Scientist: The target is a type II toxin-antitoxin system VapC family toxin from Acidobacteriota.

Target sequence: MSVFVTDTHPALWFFGGKHGDLSPKALSAFQAAEAGNGFIYVPAVVLWEAAILERKGKIKLHGGFSRWAETLLKNSGFGIAPLEPAVIALAVGYNFNDDPFDKAIVATAAELSLPLITKDAAITGSNLIDICW

Starting binder: MTRKEVKILLAVARFALEKAEGRIDLLLAMGDDDDEEKFEEYLEDVSNMVKFAQRVLEDILSN

Computed backbone of the complex, before any changes:
């Protein structure tokens, strides 16, 4: 069984039915987790970013944020990774970009010692954690 | 399988079991007049969470 951490957009693409926007590796990881043959941590800040994007009208979440999050997390293959003080302390030391959400997501994966599902070039180029793409 | 990899999977199994425990707490707090469909849904959730944790443990034990 493989275990990953997800970035915001890969999760939005999978649960929004935009499977073509995912790499074969990323799609396989999400499908395995959905089937109960894998597990994906969803950082708490990924959920927060999804809610912000919906409120700004940048995306639509099926049934609204609360129903979308409930449906996602009801599946045993997905779970929230909390934003603990140790994660925060690590995140504030990063300098690969100016996005505090990206820093917290990378820090979540680093603290768990798990690969991050992302296509982001700045995150990949930082070499801070293993990438699944 | 390395001890590090086993510990990663044990954390996943623990996560599933903690979710099952929380759902059981909700079931135990529901009154006799509460929504029967919700009660049955929560029972099914507990069953699915426990089965998932067992699958994780079986994966560890089978290497």
């Amino acid at each position: 069984m493989s275990v990953f951490v997800t970035d915001t957009h890969p999760a939005l693409w999978f649960f929004g039915g935009k499977h073509g926007d995912l790499s074969p590796k990323a799609l396989s990881a999400f499908q395995a987790a959905e089937a109960g043959n894998g597990f994906i941590y969803v950082p708490a800040v990924v959920l927060w970013e999804a809610a912000i994007l919906e409120r700004k009208g940048k995306i639509k979440l099926h049934g609204g944020f609360s129903r979308w999050a409930e449906t996602l997390l009801k599946n045993s293959g997905f779970g929230i990774a909390p934003l603990e003080p140790a994660v925060i302390a690590l995140a504030v030391g990063y300098n690969f970009n100016d996005d505090p959400f990206d820093k917290a997501i990378v820090a979540t994966a680093a603290e768990l010692s798990l690969p991050l599902i992302t296509k982001d070039a700045a995150i990949t180029g930082s070499n801070l954690i293993d990438i699944c793409w | 399988m390395t001890r590090k990899e086993v510990k990663i999977l044990l954390a996943v199994a623990r996560f599933a079991l903690e979710k099952a425990e929380g759902r059981i707490d909700l079931l135990l707090a529901m009154g006799d007049d509460d929504d029967e469909e919700k009660f049955e849904e929560y029972l099914e959730d507990v069953s699915n969470m426990v089965k998932f944790a067992q699958r994780v443990l079986e994966d560890i034990l089978s290497n």

Colleague: Every structure and outcome here is a computed prediction, with nothing measured at the bench.

Scientist: What happens with p.Asp45Ala and p.Phe52Ala together, in the binder's second helix?

Colleague: The pair is strongly disfavored by the calculation, and no reliable complex emerges. Asp45 only grazes target Lys74, whereas Phe52 lies against target Met1, Gly36, Phe39, Ser76 and Gly77. Losing that broad ring is the likelier cause, though this variant cannot separate the substitutions.

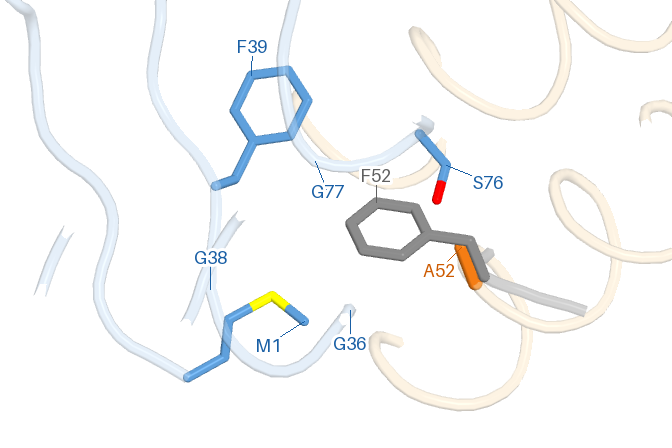
p.Phe52Ala near target Met1, Gly36 and Phe39, with the old side chain gray, the new one orange and target residues blue. The close-ups each come from a single predicted structure, whose polar contacts are dashed; the text goes by what most predictions agree on, which may be fewer bonds.

Scientist: And p.Val12Phe, in the first helix?

Colleague: It is predicted to be severely deleterious. Val12 fits against Val3 and Phe39 on the target's strands, but with phenylalanine the binder has no dependable placement. The site probably lacks room for a ring.

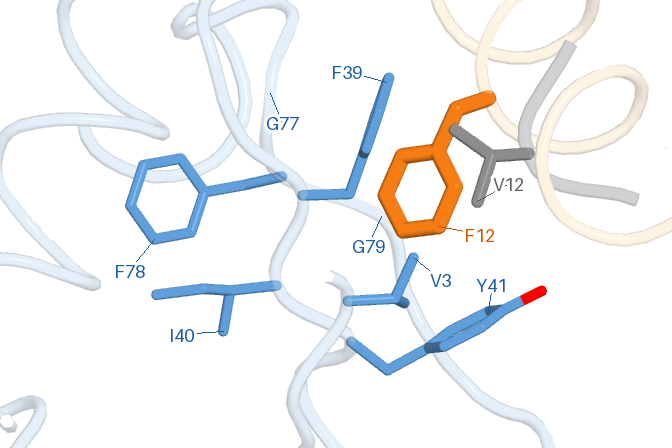
p.Val12Phe beside target Val3, Phe39 and Tyr41.

Scientist: How about p.Leu9Met with p.Lys19Arg, both in that helix?

Colleague: Together they are predicted to diminish binding. Methionine keeps leucine's contact with target Met1, and arginine keeps lysine's hydrogen bond to the target's Leu73 backbone while adding one to the Phe78 backbone. Binder Asp59 stops packing on Met1, but other contacts form, so the decline has no clear explanation.

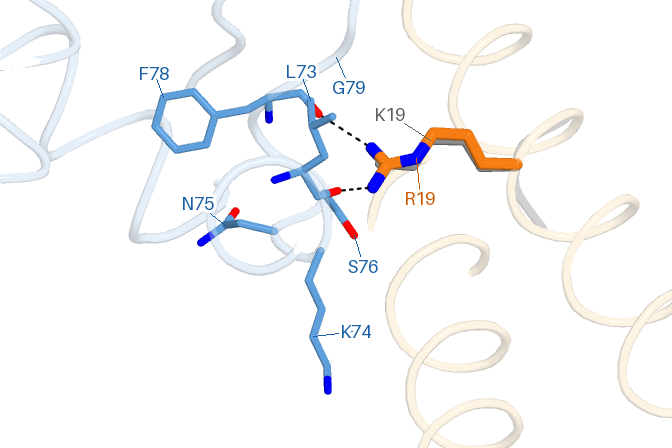
p.Lys19Arg near target Leu73 and Phe78.

Scientist: What does p.Phe52Met do on its own?

Colleague: The calculation disfavors it. Methionine still reaches target Met1, Gly36 and Ser76, but loses Phe39 and Gly77. A flexible chain seems to cover this patch less well than a flat aromatic ring.

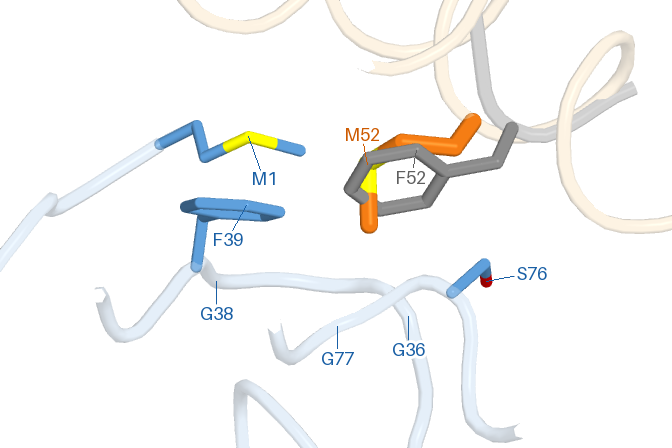
p.Phe52Met among target Met1, Gly36, Phe39, Ser76 and Gly77.

Scientist: And p.Val56Ala, a turn further along?

Colleague: That is predicted to be deleterious. Both side chains touch target Met1, but alanine presumably buries less of its hydrophobic surface. New contacts elsewhere, including binder Asp45 against target Lys74, do not compensate.

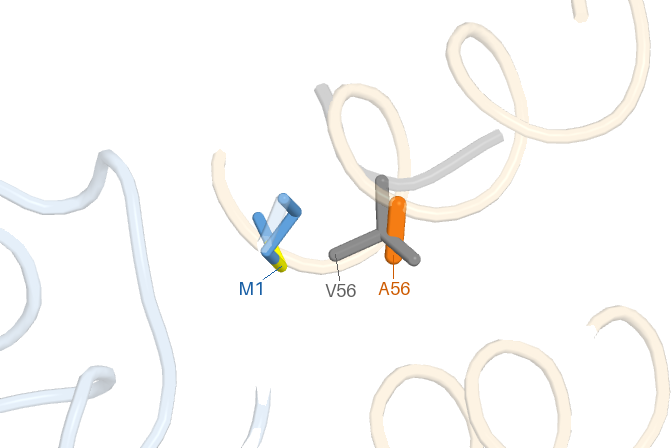
p.Val56Ala beside target Met1.

Scientist: What about p.Ile8Thr plus p.Arg55Glu, one in each helix?

Colleague: This variant is predicted to diminish binding. Ile8 rests on target Val3 and Leu114, while the more polar threonine touches Leu112 and Leu114. Arg55 donates a hydrogen bond to the target's Gly36 backbone, which glutamate cannot do. The binder shifts, gaining a salt bridge to target Glu111 but losing the one to Lys74, along with some Phe52 packing. Either substitution could be responsible.

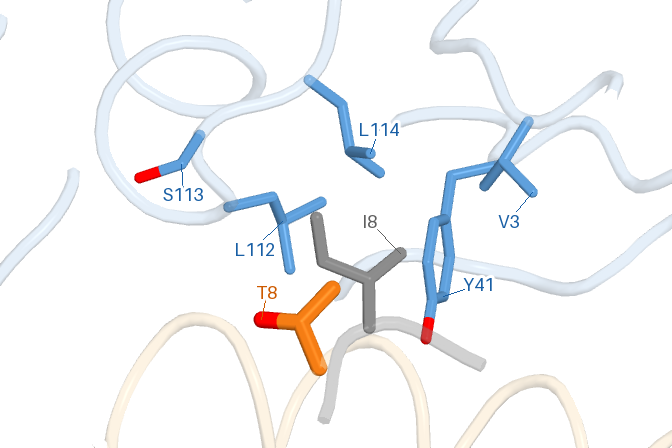
p.Ile8Thr near target Val3, Leu112 and Leu114.

Scientist: Suppose p.Leu9Met comes with p.Arg55Ser?

Colleague: The calculation strongly disfavors that, and the binding position becomes uncertain. Serine is probably too short to replace arginine's bond to target Gly36. However, Leu9, which packs on target Met1, changes too, so neither substitution can take the blame alone.

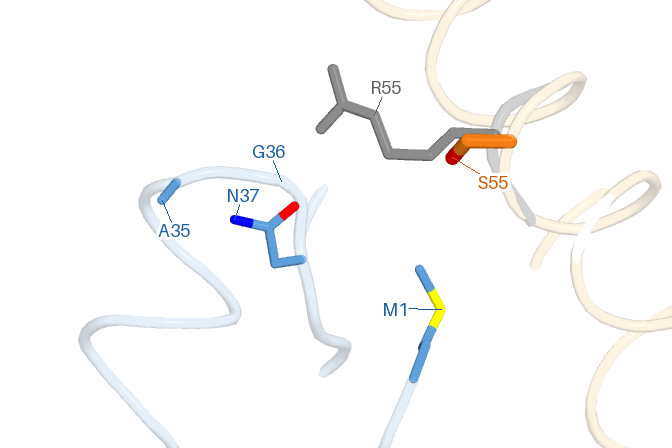
p.Arg55Ser near target Gly36 and Asn37.

Scientist: What comes of p.Phe15Thr, in the first helix?

Colleague: It is predicted to boost binding, and becomes the working design. Phenylalanine touches target Phe39 and Gly79, and threonine keeps only Phe39. Yet binder Val12 now reaches target Tyr41, Lys19 bonds to the target's Asn75 backbone, and Asp45 packs on target Lys74, although Asp59 loses its packing on target Met1. The smaller residue may let the helix settle more closely.

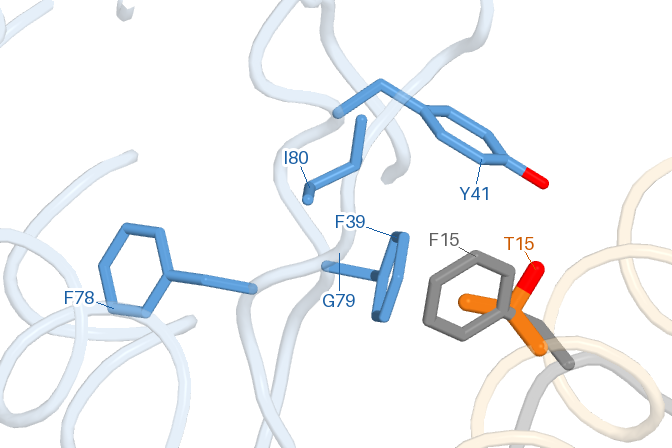
p.Phe15Thr near target Phe39, Tyr41 and Gly79.

Scientist: On that background, what about p.Ala11Leu and p.Asp59Glu?

Colleague: The pair is predicted to be beneficial, and both enter the working design. Ala11 scarcely meets target Tyr41, whereas Leu11 makes a backbone hydrogen bond with it, and binder Thr15 now packs against and hydrogen-bonds to that tyrosine too. In the second helix, Glu59 keeps aspartate's bond to the target's Met1 backbone and restores packing there, plausibly through its extra length. The credit cannot be divided.

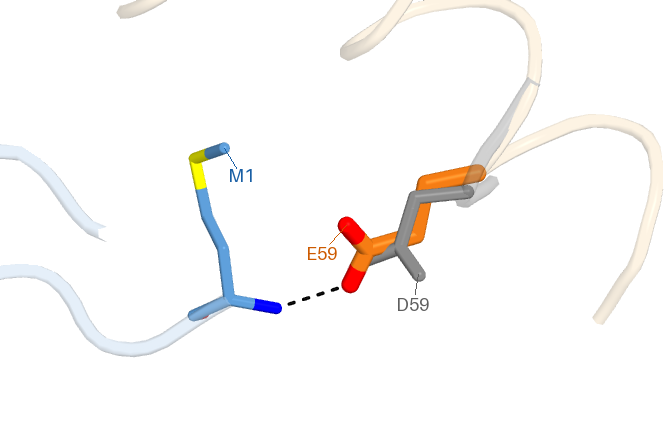
p.Asp59Glu beside target Met1.

Scientist: And p.Lys38Met, in the second helix?

Colleague: It is predicted to be neutral, so Lys38 stays. Uncharged methionine gives up the salt bridge to target Glu70, but binder Arg23 forms one instead, which may offset the loss.

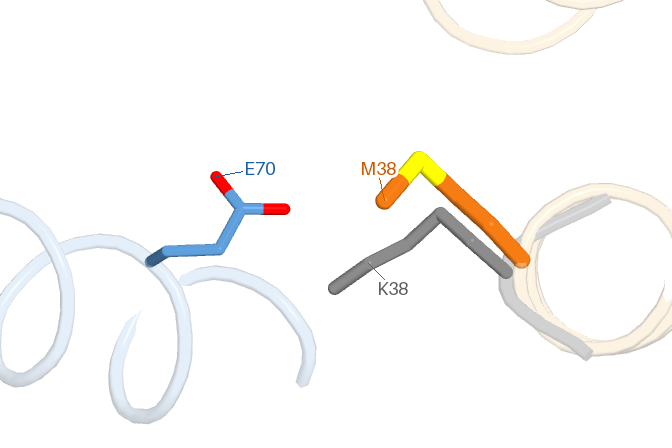
p.Lys38Met near target Glu70.

Scientist: How does p.Val56Ile fare?

Colleague: The calculation sees little difference, and valine remains. Isoleucine also packs on target Met1, while binder Asn48 loses a backbone hydrogen bond with target Ser76 and Phe52 leaves target Gly77. Valine apparently supplies enough bulk already.

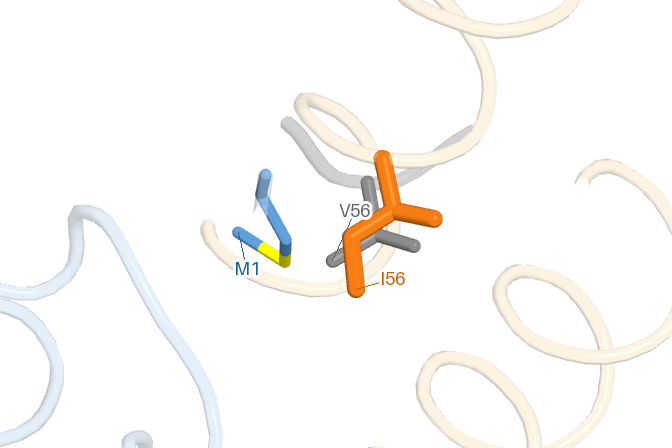
p.Val56Ile beside target Met1.

Scientist: What about p.Lys38Arg?

Colleague: Predicted binding is about the same, so it is not kept. Arginine retains the charge but makes no lasting target contact. With both replacements tolerated, lysine's bridge to target Glu70 looks dispensable.

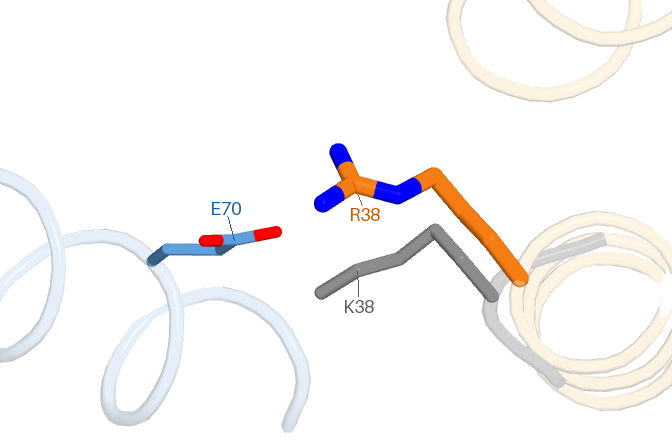
p.Lys38Arg near target Glu70.

Scientist: And p.Leu11Pro combined with p.Glu41Lys?

Colleague: They are predicted to diminish binding sharply. Proline, which tends to distort helices, loses the backbone bond with target Tyr41, and binder Val12 and Thr15 lose interactions with that tyrosine as well. Binder Ile8 also leaves target Leu114. In the second helix, a salt bridge to target Lys74 gives way to neighboring positive charges. Both changes look harmful, but neither is isolated.

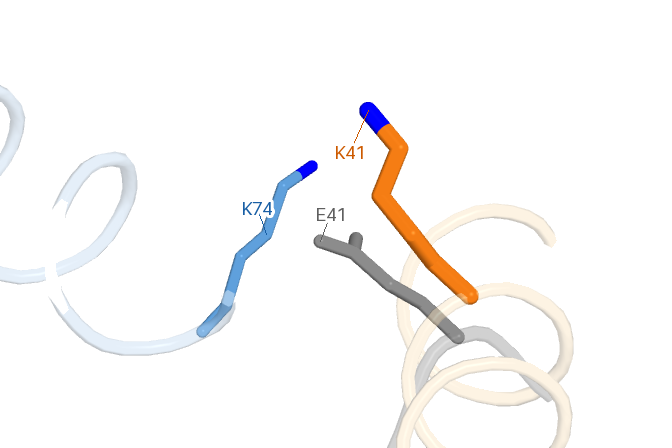
p.Glu41Lys beside target Lys74.

Scientist: What does p.Met49Phe do, in the second helix?

Colleague: It is favored by the calculation and joins the working design. Methionine packs on target Lys74, while phenylalanine reaches both Lys74 and Ser76. A rigid ring may cover lysine's hydrocarbon stem and the adjoining loop better. The gain comes despite binder Asn48 losing its bond with Ser76 and Phe52 losing target Gly77.

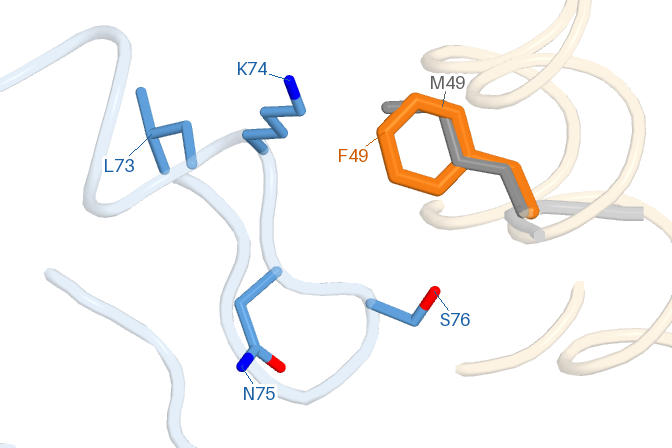
p.Met49Phe near target Lys74 and Ser76.

Scientist: How about p.Arg55Lys?

Colleague: That is predicted to be neutral, and arginine stays. Lysine preserves the bond to the target's Gly36 backbone and adds one to Asn37, while binder Asp45 gains a salt bridge to target Lys74. These extras bring no clear benefit, but either long, positive donor seems to serve.

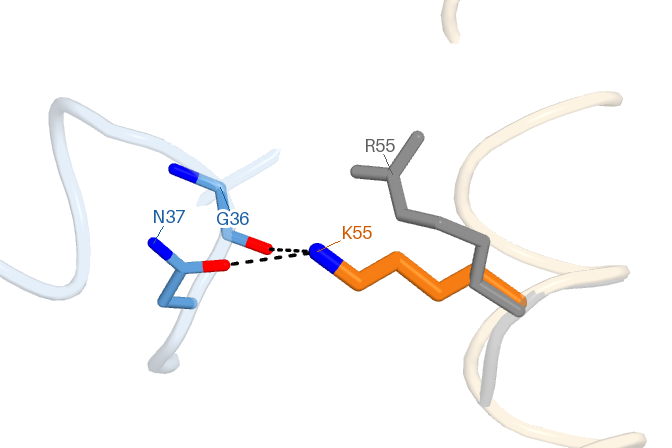
p.Arg55Lys near target Gly36 and Asn37.

Scientist: And p.Glu40Gln, also in the second helix?

Colleague: The calculation is indifferent, so Glu40 remains. Neither residue steadily touches the target, which probably explains why removing the charge matters little.

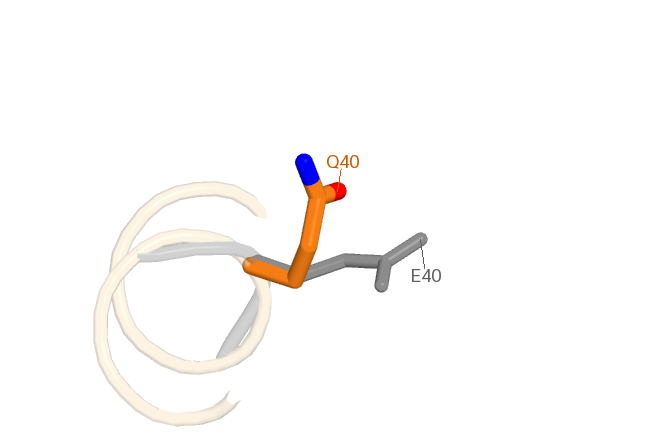
p.Glu40Gln, with no target residue close enough to draw.

Scientist: What about p.Ala16Ser, in the first helix?

Colleague: It leaves predicted binding essentially unchanged and is not adopted. Alanine has no persistent target contact, and serine's hydroxyl finds none either.

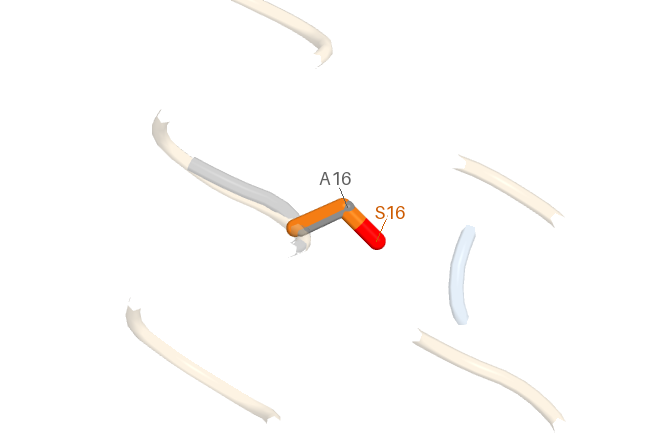
p.Ala16Ser, with no target residue near enough to show.

Scientist: And p.Arg14Lys, nearby?

Colleague: It too is predicted to be neutral, so Arg14 stays. The positive charge is conserved, and neither side chain engages the target consistently.

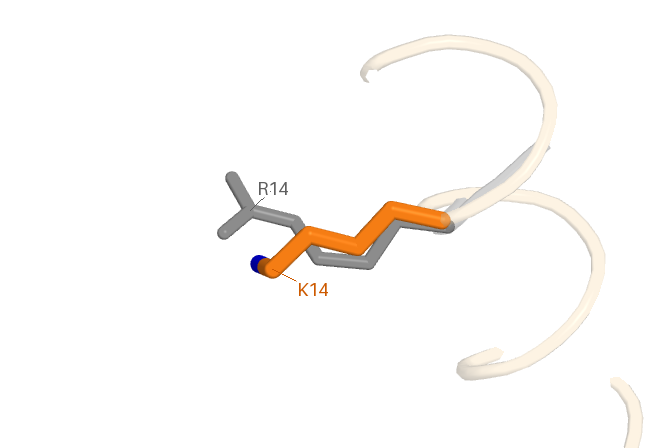
p.Arg14Lys, with no target residue within drawing range.

Scientist: Which design comes out best overall?

Colleague: The one carrying p.Ala11Leu, p.Phe15Thr, p.Met49Phe and p.Asp59Glu. The calculation favors it greatly over the start and is confident in its interface.

Final binder: MTRKEVKILLLVARTALEKAEGRIDLLLAMGDDDDEEKFEEYLEDVSNFVKFAQRVLEEILSN

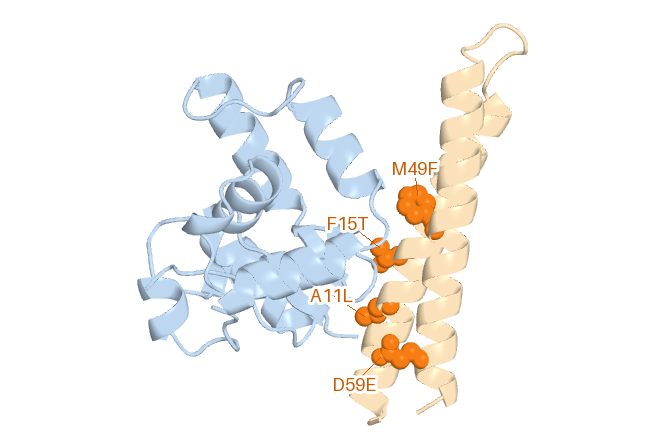
The whole final complex, with the target pale blue, the binder pale orange and side chains that differ from the start as orange spheres.

Scientist: So what does this target want from a binder?

Colleague: Along the first helix, the predictions favor aliphatic or small side chains against the target's strands. Ile8 and Val12 cover target Val3, while Leu11, Val12 and Thr15 gather around target Tyr41. Lys19 donates hydrogen bonds to the backbone of target Leu73, Asn75 and Phe78.

On the second helix, they favor aromatic rings at 49 and 52, spanning target Lys74, Ser76 and Phe39, and valine or isoleucine at 56, which joins Leu9 and Glu59 around target Met1. The preferred designs also keep acidic Glu41 opposite target Lys74, and arginine or lysine at 55 for the target's Gly36 backbone. Binder positions 14, 16, 38 and 40 tolerate the changes tried.

The predictions argue against phenylalanine at 12 or 15, and against shrinking 52 or 56. Proline at 11, a positive charge at 41, and serine or glutamate at 55 also look worth avoiding, though that evidence comes only from paired substitutions.